Reading the interface of a minibinder for a Listeria minor capsid protein

The target was a minor capsid protein from Listeria, possibly a single domain of it: MVLFDDSWMDDVRIETIQNYIMSKPELCGVGADIEMVFNIFMDYCKSGYDPNAIPEKLRPYAKIDDENAKLYVRNCSLMVLGKINNMKHIEAGIPGFAWSDSGDIKVCSECKSRNGQMYLYSDPETVWPGVKEGCRCVALPIFEQDLILNNIRDHNKTN

The starting design was a minibinder of 84 residues: QSEEEEEEEEVRRLKRKVIAMLLYAQSYVFQKKNGNEEALEFENLYDKAENADSKEDLLEIKKSGKKLAREVFKDDDDDIIFLV

Predicted complex (target, then binder):
């Protein structure tokens, strides 16, 4: 079943952005205008992709240095994108994905170890790439369940 | 099952695949290339694909997406980009 209704994506954005802002004292602390910070993050997540413009926009509403402003808005948007990407795969009936890491030195050892491995969305133990803060990994959709099952079998044999 | 129903289902399946490819490319260019402008170009193609109602439109959008991806990812590791 394919979702053609955009309301669930806005719900994901709202929840993720609200939780993220409340997790950062620089964004929600004393004197912050949380509603304006939220609006700036929401606008960035939906249509703005220039993190260099964000420090100036945030300056009236939060006491945060420029580099953290850019980092936080980018991290938040990646978490949103990761959640939506995986949810769209599931709603499209895609059985699973291959883990695709960012390939740079910032990839943690856990994500690096998962690179190229395949996972079923139907498995309740499956962890999604790109949904934790700082994770820049993405789910590469795999349309053939047998390819996923063969990959899982081969991986289990080497362990 | 009518030919129209089968064609509509084929278009729906193609639409899902094109959208998934564009979302993957958007995420990849954003995270790896710091490619804000390129990420927006993929988002615009995603919007077109979501609103497309014909196989012909979806195939043209897919062609545009592949062309853009080739330009953006030409220096990247092929194993990462072309698993699909």
């Amino acid at each position: 079943m394919v979702l053609f209704d955009d309301s669930w994506m806005d719900d994901v954005r709202i929840e993720t952005i609200q939780n993220y802002i409340m997790s950062k004292p620089e964004l929600c602390g004393v004197g912050a205008d949380i509603e304006m910070v939220f609006n700036i993050f929401m606008d960035y997540c939906k249509s703005g992709y220039d993190p260099n413009a964000i420090p100036e926009k945030l300056r009236p509403y939060a006491k945060i240095d420029d580099e953290n402003a850019k980092l936080y808005v980018r991290n938040c948007s990646l978490m949103v994108l990761g959640k939506i990407n995986n949810m769209k795969h599931i709603e499209a009936g895609i059985p699973g994905f291959a883990w695709s890491d960012s390939g740079d030195i910032k990839v943690c050892s856990e994500c690096k170890s998962r690179n190229g491995q395949m996972y079923l969305y139907s498995d309740p133990e499956t962890v999604w790439p790109g949904v934790k803060e700082g994770c820049r990994c993405v789910a590469l959709p795999i349309f053939e369940q047998d390819l996923i099952l063969n990959n899982i079998r081969d991986h289990n044999k080497t362990n | 099952q009518s030919e129209e129903e089968e064609e509509e289902e084929e278009v729906r399946r193609l639409k899902r695949k094109v959208i998934a490819m564009l979302l993957y490319a958007q995420s990849y260019v954003f995270q790896k290339k710091n490619g804000n402008e390129e990420a927006l170009e993929f988002e615009n193609l995603y919007d077109k694909a979501e609103n497309a109602d014909s196989k012909e439109d979806l195939l043209e959008i897919k062609k545009s997406g592949k062309k853009l991806a080739r330009e953006v990812f030409k220096d990247d590791d092929d194993d990462i980009i072309f698993l699909v």

All structures and binding effects here were computed, and experiments would be needed to confirm them.

The site combined target helices bearing Leu78, Asn85 and Lys88 with a strand running from Val138 to Pro141. The binder's first helix lay across both, placing Leu23, Tyr24, Phe30 and Gln31 against them, while its second helix reached the target's Tyr49 and Lys88. Each mutant was built on the best design so far, called the reference, and compared with it.

The first mutant swapped Arg12 to Trp, Gln26 to Asn and Gln31 to Asn, and the modelled interaction got weaker. Gln31 had hydrogen bonded with the backbone of target Arg136, Gln26 had grazed target Leu81, and Arg12 had no regular partner. Asn keeps the amide but is one carbon shorter, so it may have fallen short. The mutant could not be placed reliably, however, and no single swap could be blamed.

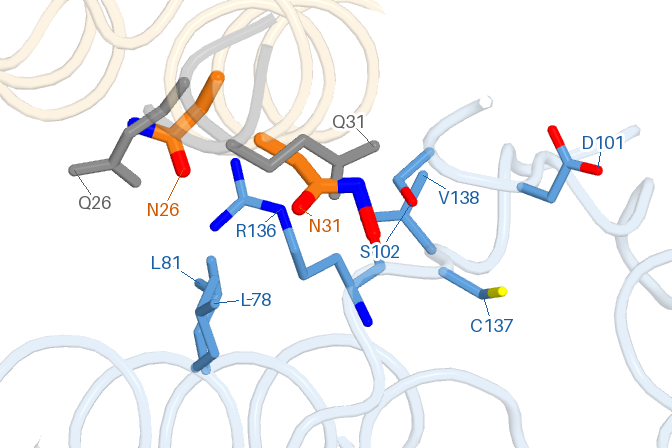
Gln31 to Asn and Gln26 to Asn near target Leu81 and Arg136, with old side chains gray, new ones orange and target residues blue. Only one of the repeated predictions is pictured each time, with dashes for its possible hydrogen bonds; the discussion ignores those that don't recur across predictions.

Swapping Leu23 to Asp gave a predicted loss. The leucine had rested against target Asn85 and Lys88. Although the mutant's position was uncertain, a likely lesson was that a nearby lysine does not guarantee a home for an acid: its long carbon stem can offer a nonpolar surface, and burying a carboxylate is costly.

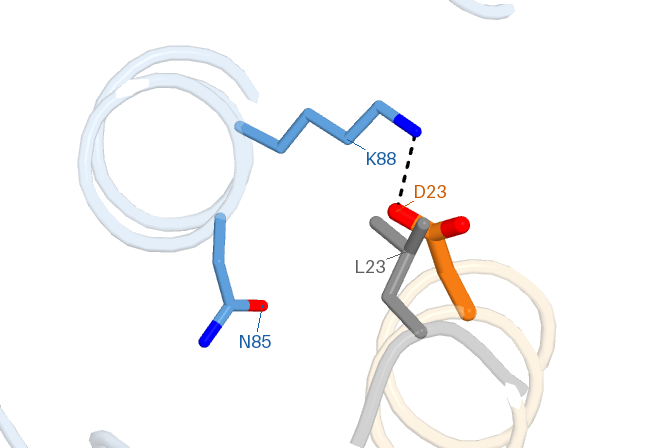
Leu23 to Asp beside target Asn85 and Lys88.

With Gln31 to Glu and Tyr46 to Phe, the modelled interaction weakened. No dependable arrangement emerged. Glu lacks the amide hydrogen that Gln31 could donate to the backbone of target Arg136, and Phe removed a hydroxyl from the ring lying against target Lys88. Either might have mattered.

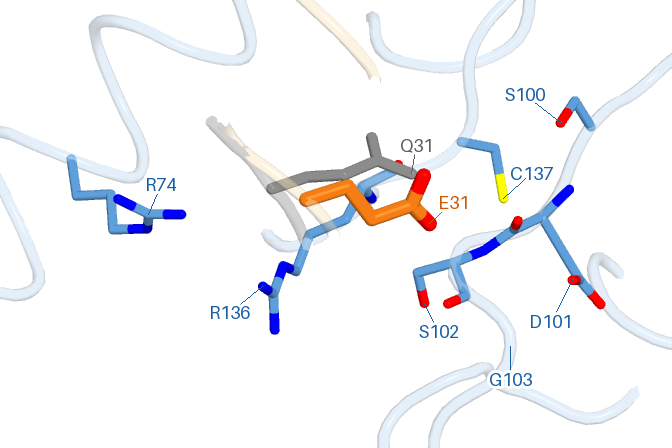
Gln31 to Glu, overlaid on the earlier pose, near target Ser102 and Arg136.

Tyr28 to Phe produced a predicted loss. The tyrosine had only brushed target Ser100, and the mutant had no trustworthy placement, so the contacts did not explain the result.

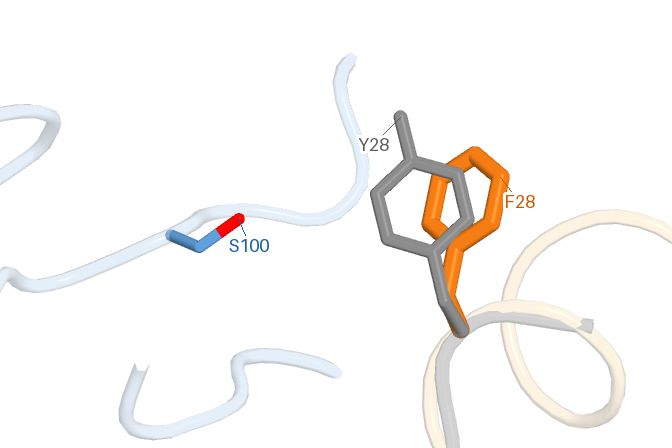
Tyr28 to Phe, overlaid on the earlier pose, beside target Ser100.

Glu50 to Lys together with Ile80 to Tyr made the modelled interaction stronger. Neither old residue had held a lasting contact. Lys50 now lay against target Phe4 and formed a salt bridge with Asp6, while Tyr80, in a binder loop, reached target Leu140. These additions apparently outweighed the loss of a hydrogen bond from binder Tyr24 to target Ser100 and the approach of binder Asp47 to the like-charged Asp6. Both swaps entered the reference.

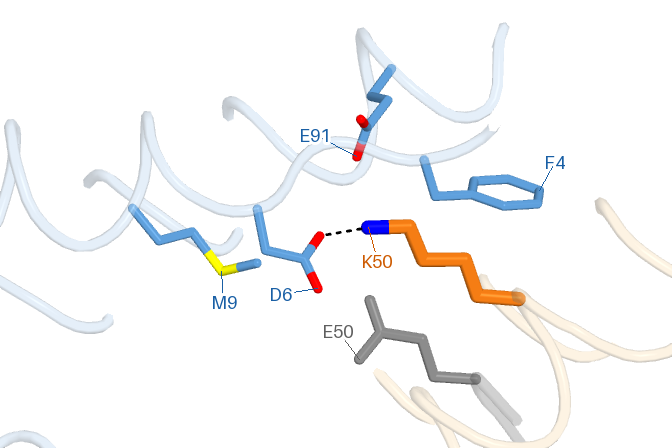
Glu50 to Lys near target Phe4 and Asp6.

Tyr24 to Glu with Tyr46 to Pro brought a large predicted loss. Tyr24 had covered the target's nonpolar Val138, Leu140 and Pro141, a poor setting for a charge. Proline removed the ring beside target Lys88 and could also have disrupted the binder's second helix. Both explanations were plausible, but the complex was too uncertain to inspect.

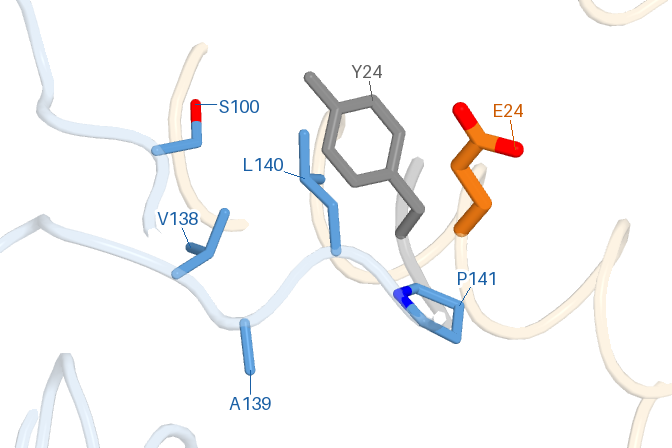
Tyr24 to Glu near target Val138, Leu140 and Pro141.

The modelled interaction grew weaker with Tyr24 to Trp and Glu43 to Gly. Tryptophan kept target Leu140 and Pro141 but lost Val138, so the bigger ring covered less of the strand. Glycine gave up the salt bridge from Glu43 to target Lys88, and its flexibility tends to destabilize helices. The two effects could not be separated.

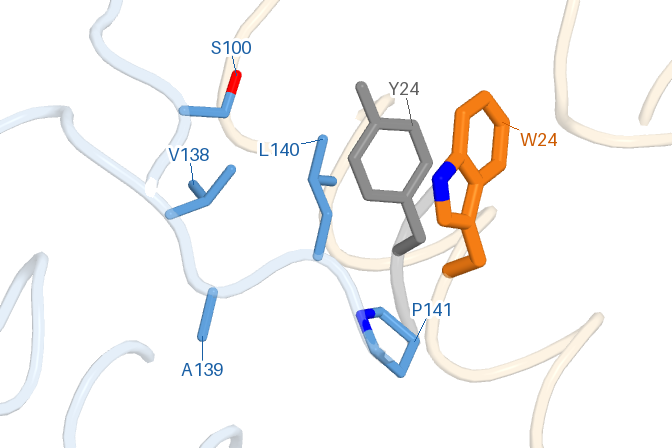
Tyr24 to Trp beside target Val138, Leu140 and Pro141.

Combining Ile19 to Leu, Tyr46 to Phe and Tyr80 to His caused a large predicted loss. The original residues had met target Ala92 (only lightly), Lys88 and Leu140, respectively, and the mutant's contacts could not be read with confidence. Phe46 had now appeared in two losses, though never alone, and the smaller, more polar His80 may have suited Leu140 less well.

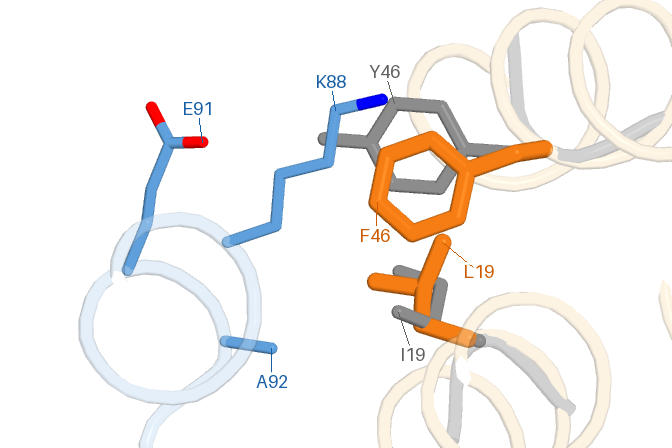
Tyr46 to Phe and Ile19 to Leu, overlaid on the earlier pose, near target Lys88 and Ala92.

Leu23 to Gln and Asn36 to Lys left the modelled interaction much weaker. Asn36 had hydrogen bonded to target Tyr44, Arg74 and the backbone of Tyr49. Lysine cannot accept hydrogen bonds as an amide does, and it would bring a positive charge near Arg74. Gln23 meanwhile put a polar group where leucine had met target Lys88 and His89. No convincing placement was found to test either idea.

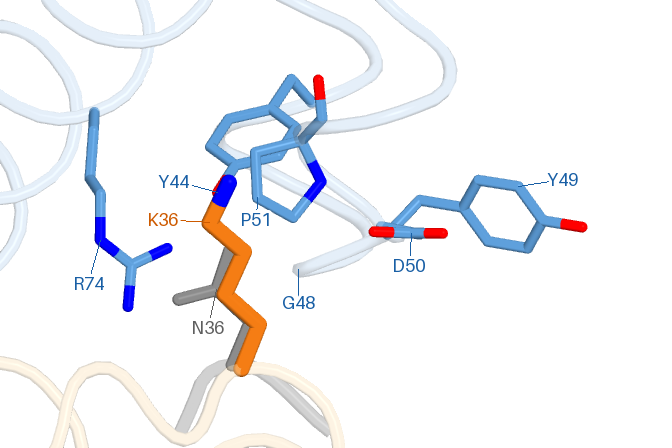
Asn36 to Lys, overlaid on the earlier pose, near target Tyr44, Tyr49 and Arg74.

For Leu23 to Gln, Tyr24 to Lys and Lys32 to Ser, the predicted loss was large. The binder's position was again unresolved. Two neighbors that had supplied nonpolar surface became polar or charged, and serine was probably too short to retain the hydrogen bonds from Lys32 to target Ser100 and the Asp101 backbone.

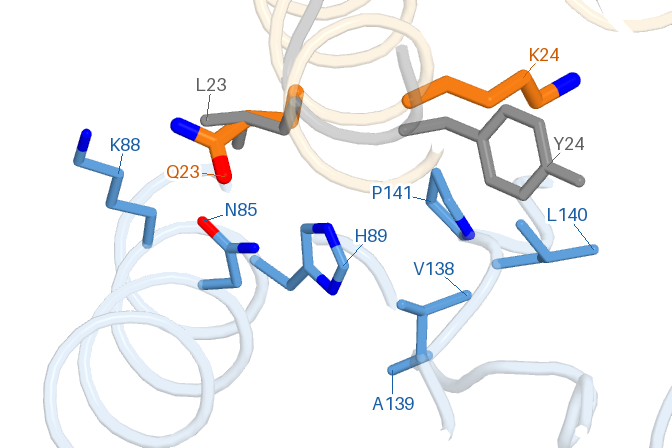
Tyr24 to Lys and Leu23 to Gln near target Lys88, His89, Val138 and Leu140.

Ala20 to Met, Tyr24 to Phe and Glu43 to Phe weakened the modelled interaction. Phe43 traded a salt bridge for contact with target Leu81, Ile84, Asn85 and Lys88, but the binder shifted. Met20 kept target Phe143 while losing Pro141, Phe24 held only Pro141, and binder Arg16 and Lys17 came away from their partners. Added bulk may have bought contact in one place by displacing the helix elsewhere.

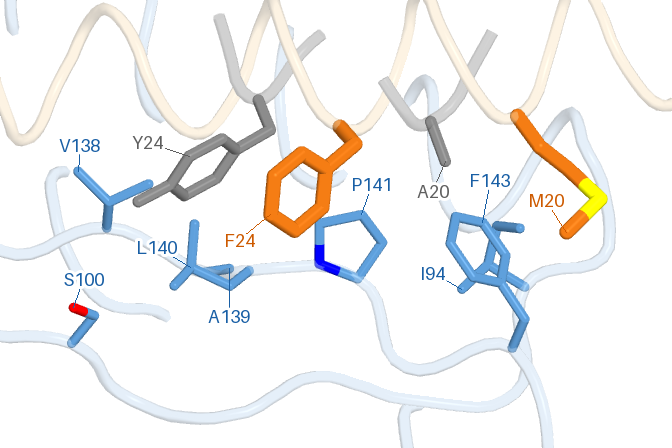
Tyr24 to Phe and Ala20 to Met near target Leu140, Pro141 and Phe143.

Gln31 to His with Glu43 to Tyr left the modelled interaction essentially unchanged. Histidine kept target Leu78 and Val138 and added Leu81 and Arg136, whereas Tyr43 lost the salt bridge and only skimmed target Lys88 and Asp6. The effects may have cancelled, or both may have been small. Neither swap was kept.

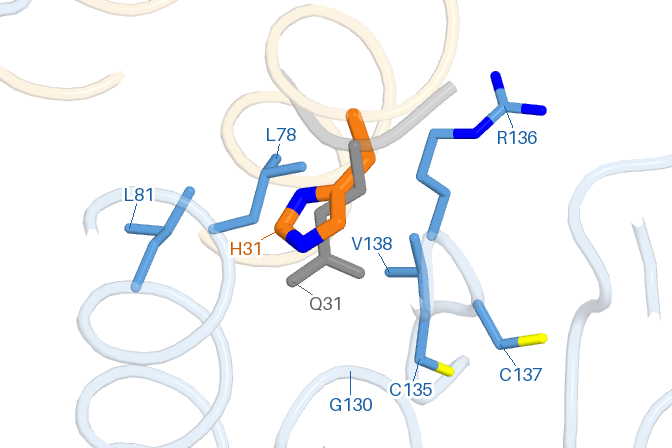
Gln31 to His among target Leu78, Leu81, Arg136 and Val138.

Met21 to Lys, Lys32 to Gln and Leu40 to Lys yielded a predicted gain. Lys32 had bonded to target Ser100 and Asp101; Gln32 now hydrogen bonded to the backbones of Ser100, Asp101 and Arg136. An amide both donates and accepts, which suits exposed backbone. Lys40 settled against target Tyr49, where leucine had merely grazed Ser47, and Lys21 made no regular contact. The gain belonged to the set, and it came even though binder Glu43 lost its salt bridge. All three swaps were carried forward.

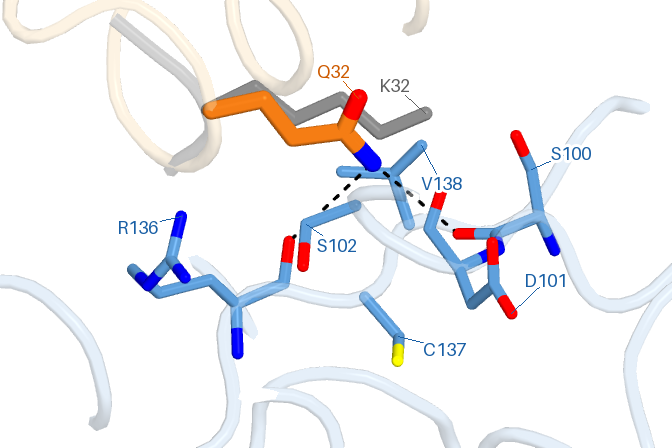
Lys32 to Gln beside target Ser100, Asp101 and Arg136.

Lys40 to Arg made no appreciable difference to the modelled interaction. Arginine kept the charge but only lightly touched target Ser47 and Tyr49, suggesting that close contact at this position contributed little. Lysine stayed.

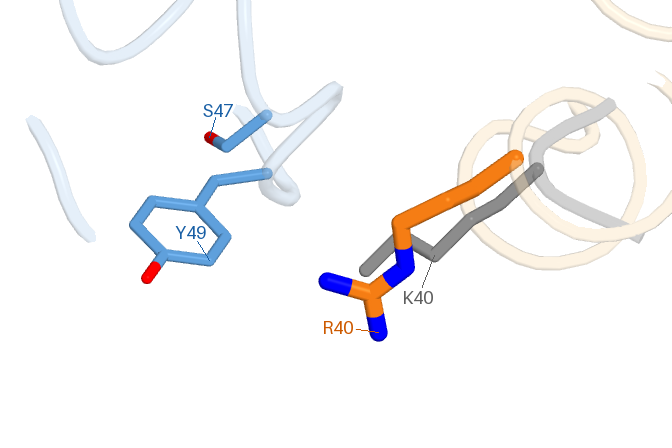
Lys40 to Arg near target Ser47 and Tyr49.

A large predicted loss followed Lys50 to Trp. Tryptophan still met target Phe4 but could not form the salt bridge with Asp6, and farther away binder Gln31 and Gln32 lost hydrogen bonds to the backbones of target Leu78 and Arg136. This single swap, together with the earlier gain when Lys replaced Glu, suggested that position 50 benefited from a positive charge.

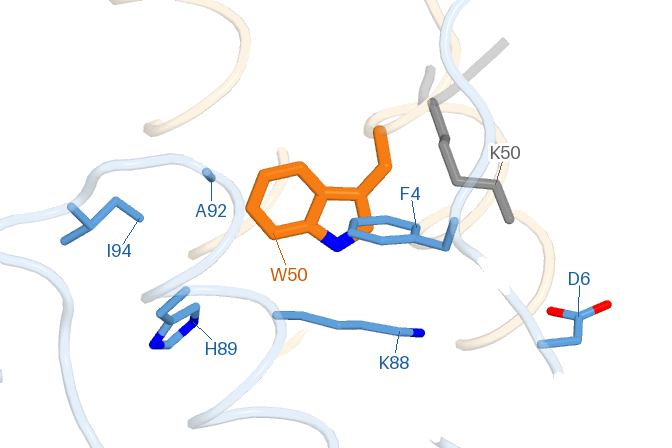
Lys50 to Trp near target Phe4 and Asp6.

Ile19 to Trp with Phe30 to Val made the modelled interaction far weaker. Phe30 had spanned target Tyr49, Ser77, Leu78 and Leu81, with a backbone hydrogen bond to Arg74; valine retained only Leu81. Trp19 reached target Lys88, but binder Ala20 and Leu23 lost touch with target Ile94 and His89. Vacating the ring's space was a likely cause, although the tryptophan could also have disturbed the fit.

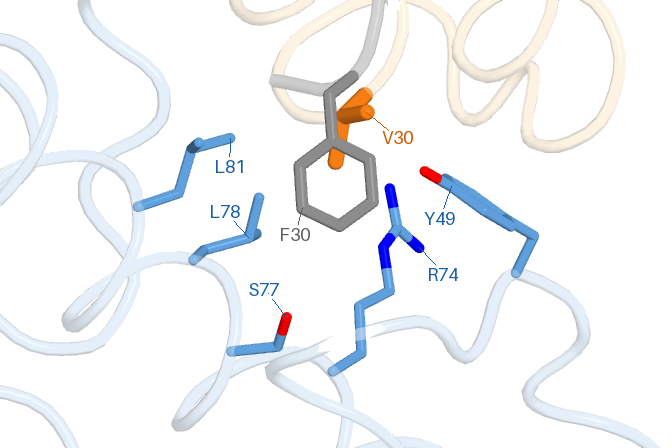
Phe30 to Val among target Tyr49, Ser77, Leu78 and Leu81.

Swapping Glu43 to Gln resulted in a large predicted loss. In this reference Glu43 had hydrogen bonded to target Tyr49, and glutamine found no stable partner. Binder Gln26 and Ser27 also lost their hydrogen bonds to target Asn85. The acid may have helped seat this particular design, but it was not a general requirement, since an earlier mutant containing Tyr43 had held level.

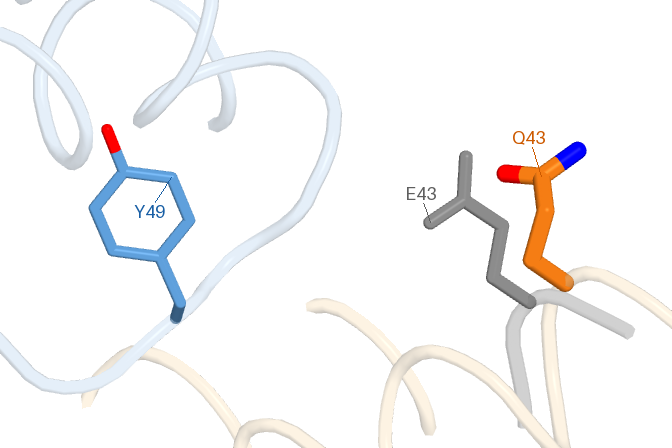
Glu43 to Gln beside target Tyr49.

With Leu23 to Val, the modelled interaction became much stronger. Valine kept target Lys88 and His89 and added Asn85. Elsewhere, binder Ala20 gained a backbone hydrogen bond to target His89, Gln32 reached Val138, and Tyr46 reached Met9. A shorter nonpolar side chain probably let the helix sit closer, a reading consistent with the losses in mutants carrying polar Asp or Gln here. This mutant became the reference.

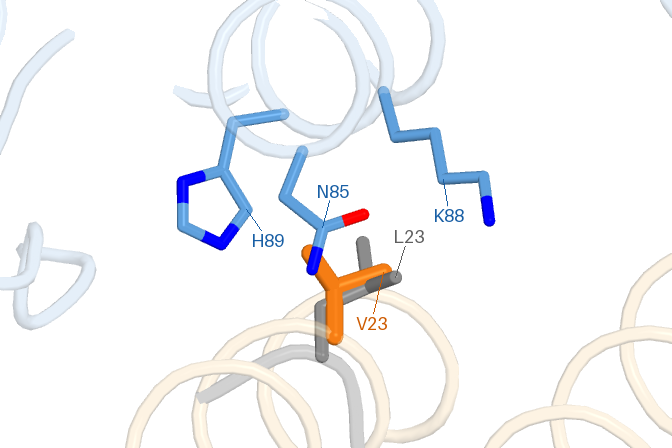
Leu23 to Val against target Asn85, Lys88 and His89.

That mutant was the best design overall, with a large predicted gain over the start and a confidently modelled interface. It carried Met21 to Lys, Leu23 to Val, Lys32 to Gln, Leu40 to Lys, Glu50 to Lys and Ile80 to Tyr.

Its sequence was: QSEEEEEEEEVRRLKRKVIAKLVYAQSYVFQQKNGNEEAKEFENLYDKAKNADSKEDLLEIKKSGKKLAREVFKDDDDDYIFLV

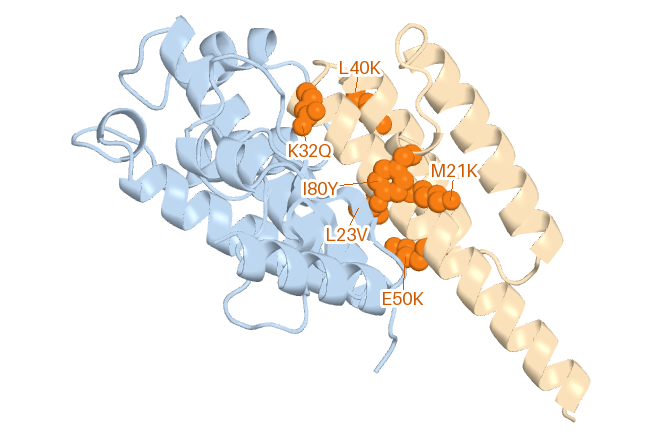
The final complex, with the target pale blue, the binder pale orange and side chains that differ from the start as orange spheres.

The predictions favored a closely seated first helix. The clearest evidence, from single swaps, supported a compact nonpolar Val23 against target Asn85, Lys88 and His89, and a positive Lys50 beside target Asp6. Glu43 and Tyr28 were also preferred over their close relatives Gln and Phe, although neither made a notable contact in the final model.

Combined swaps gave more tentative support to a small Ala20 near target Pro141, Tyr24 over Val138 to Pro141, Phe30 beside Leu78 and Leu81, and Tyr46 against Lys88. Around these, the models favored amides at binder positions 26, 31, 32 and 36, hydrogen bonding to target Asn85 and to exposed backbone, with His tolerated at 31 in one combination and either Lys or Arg at 40. They argued against polar or charged side chains at 23 and 24, a smaller residue at 30, loss of the charge at 50, and extra bulk that could shift the helix out of its seat.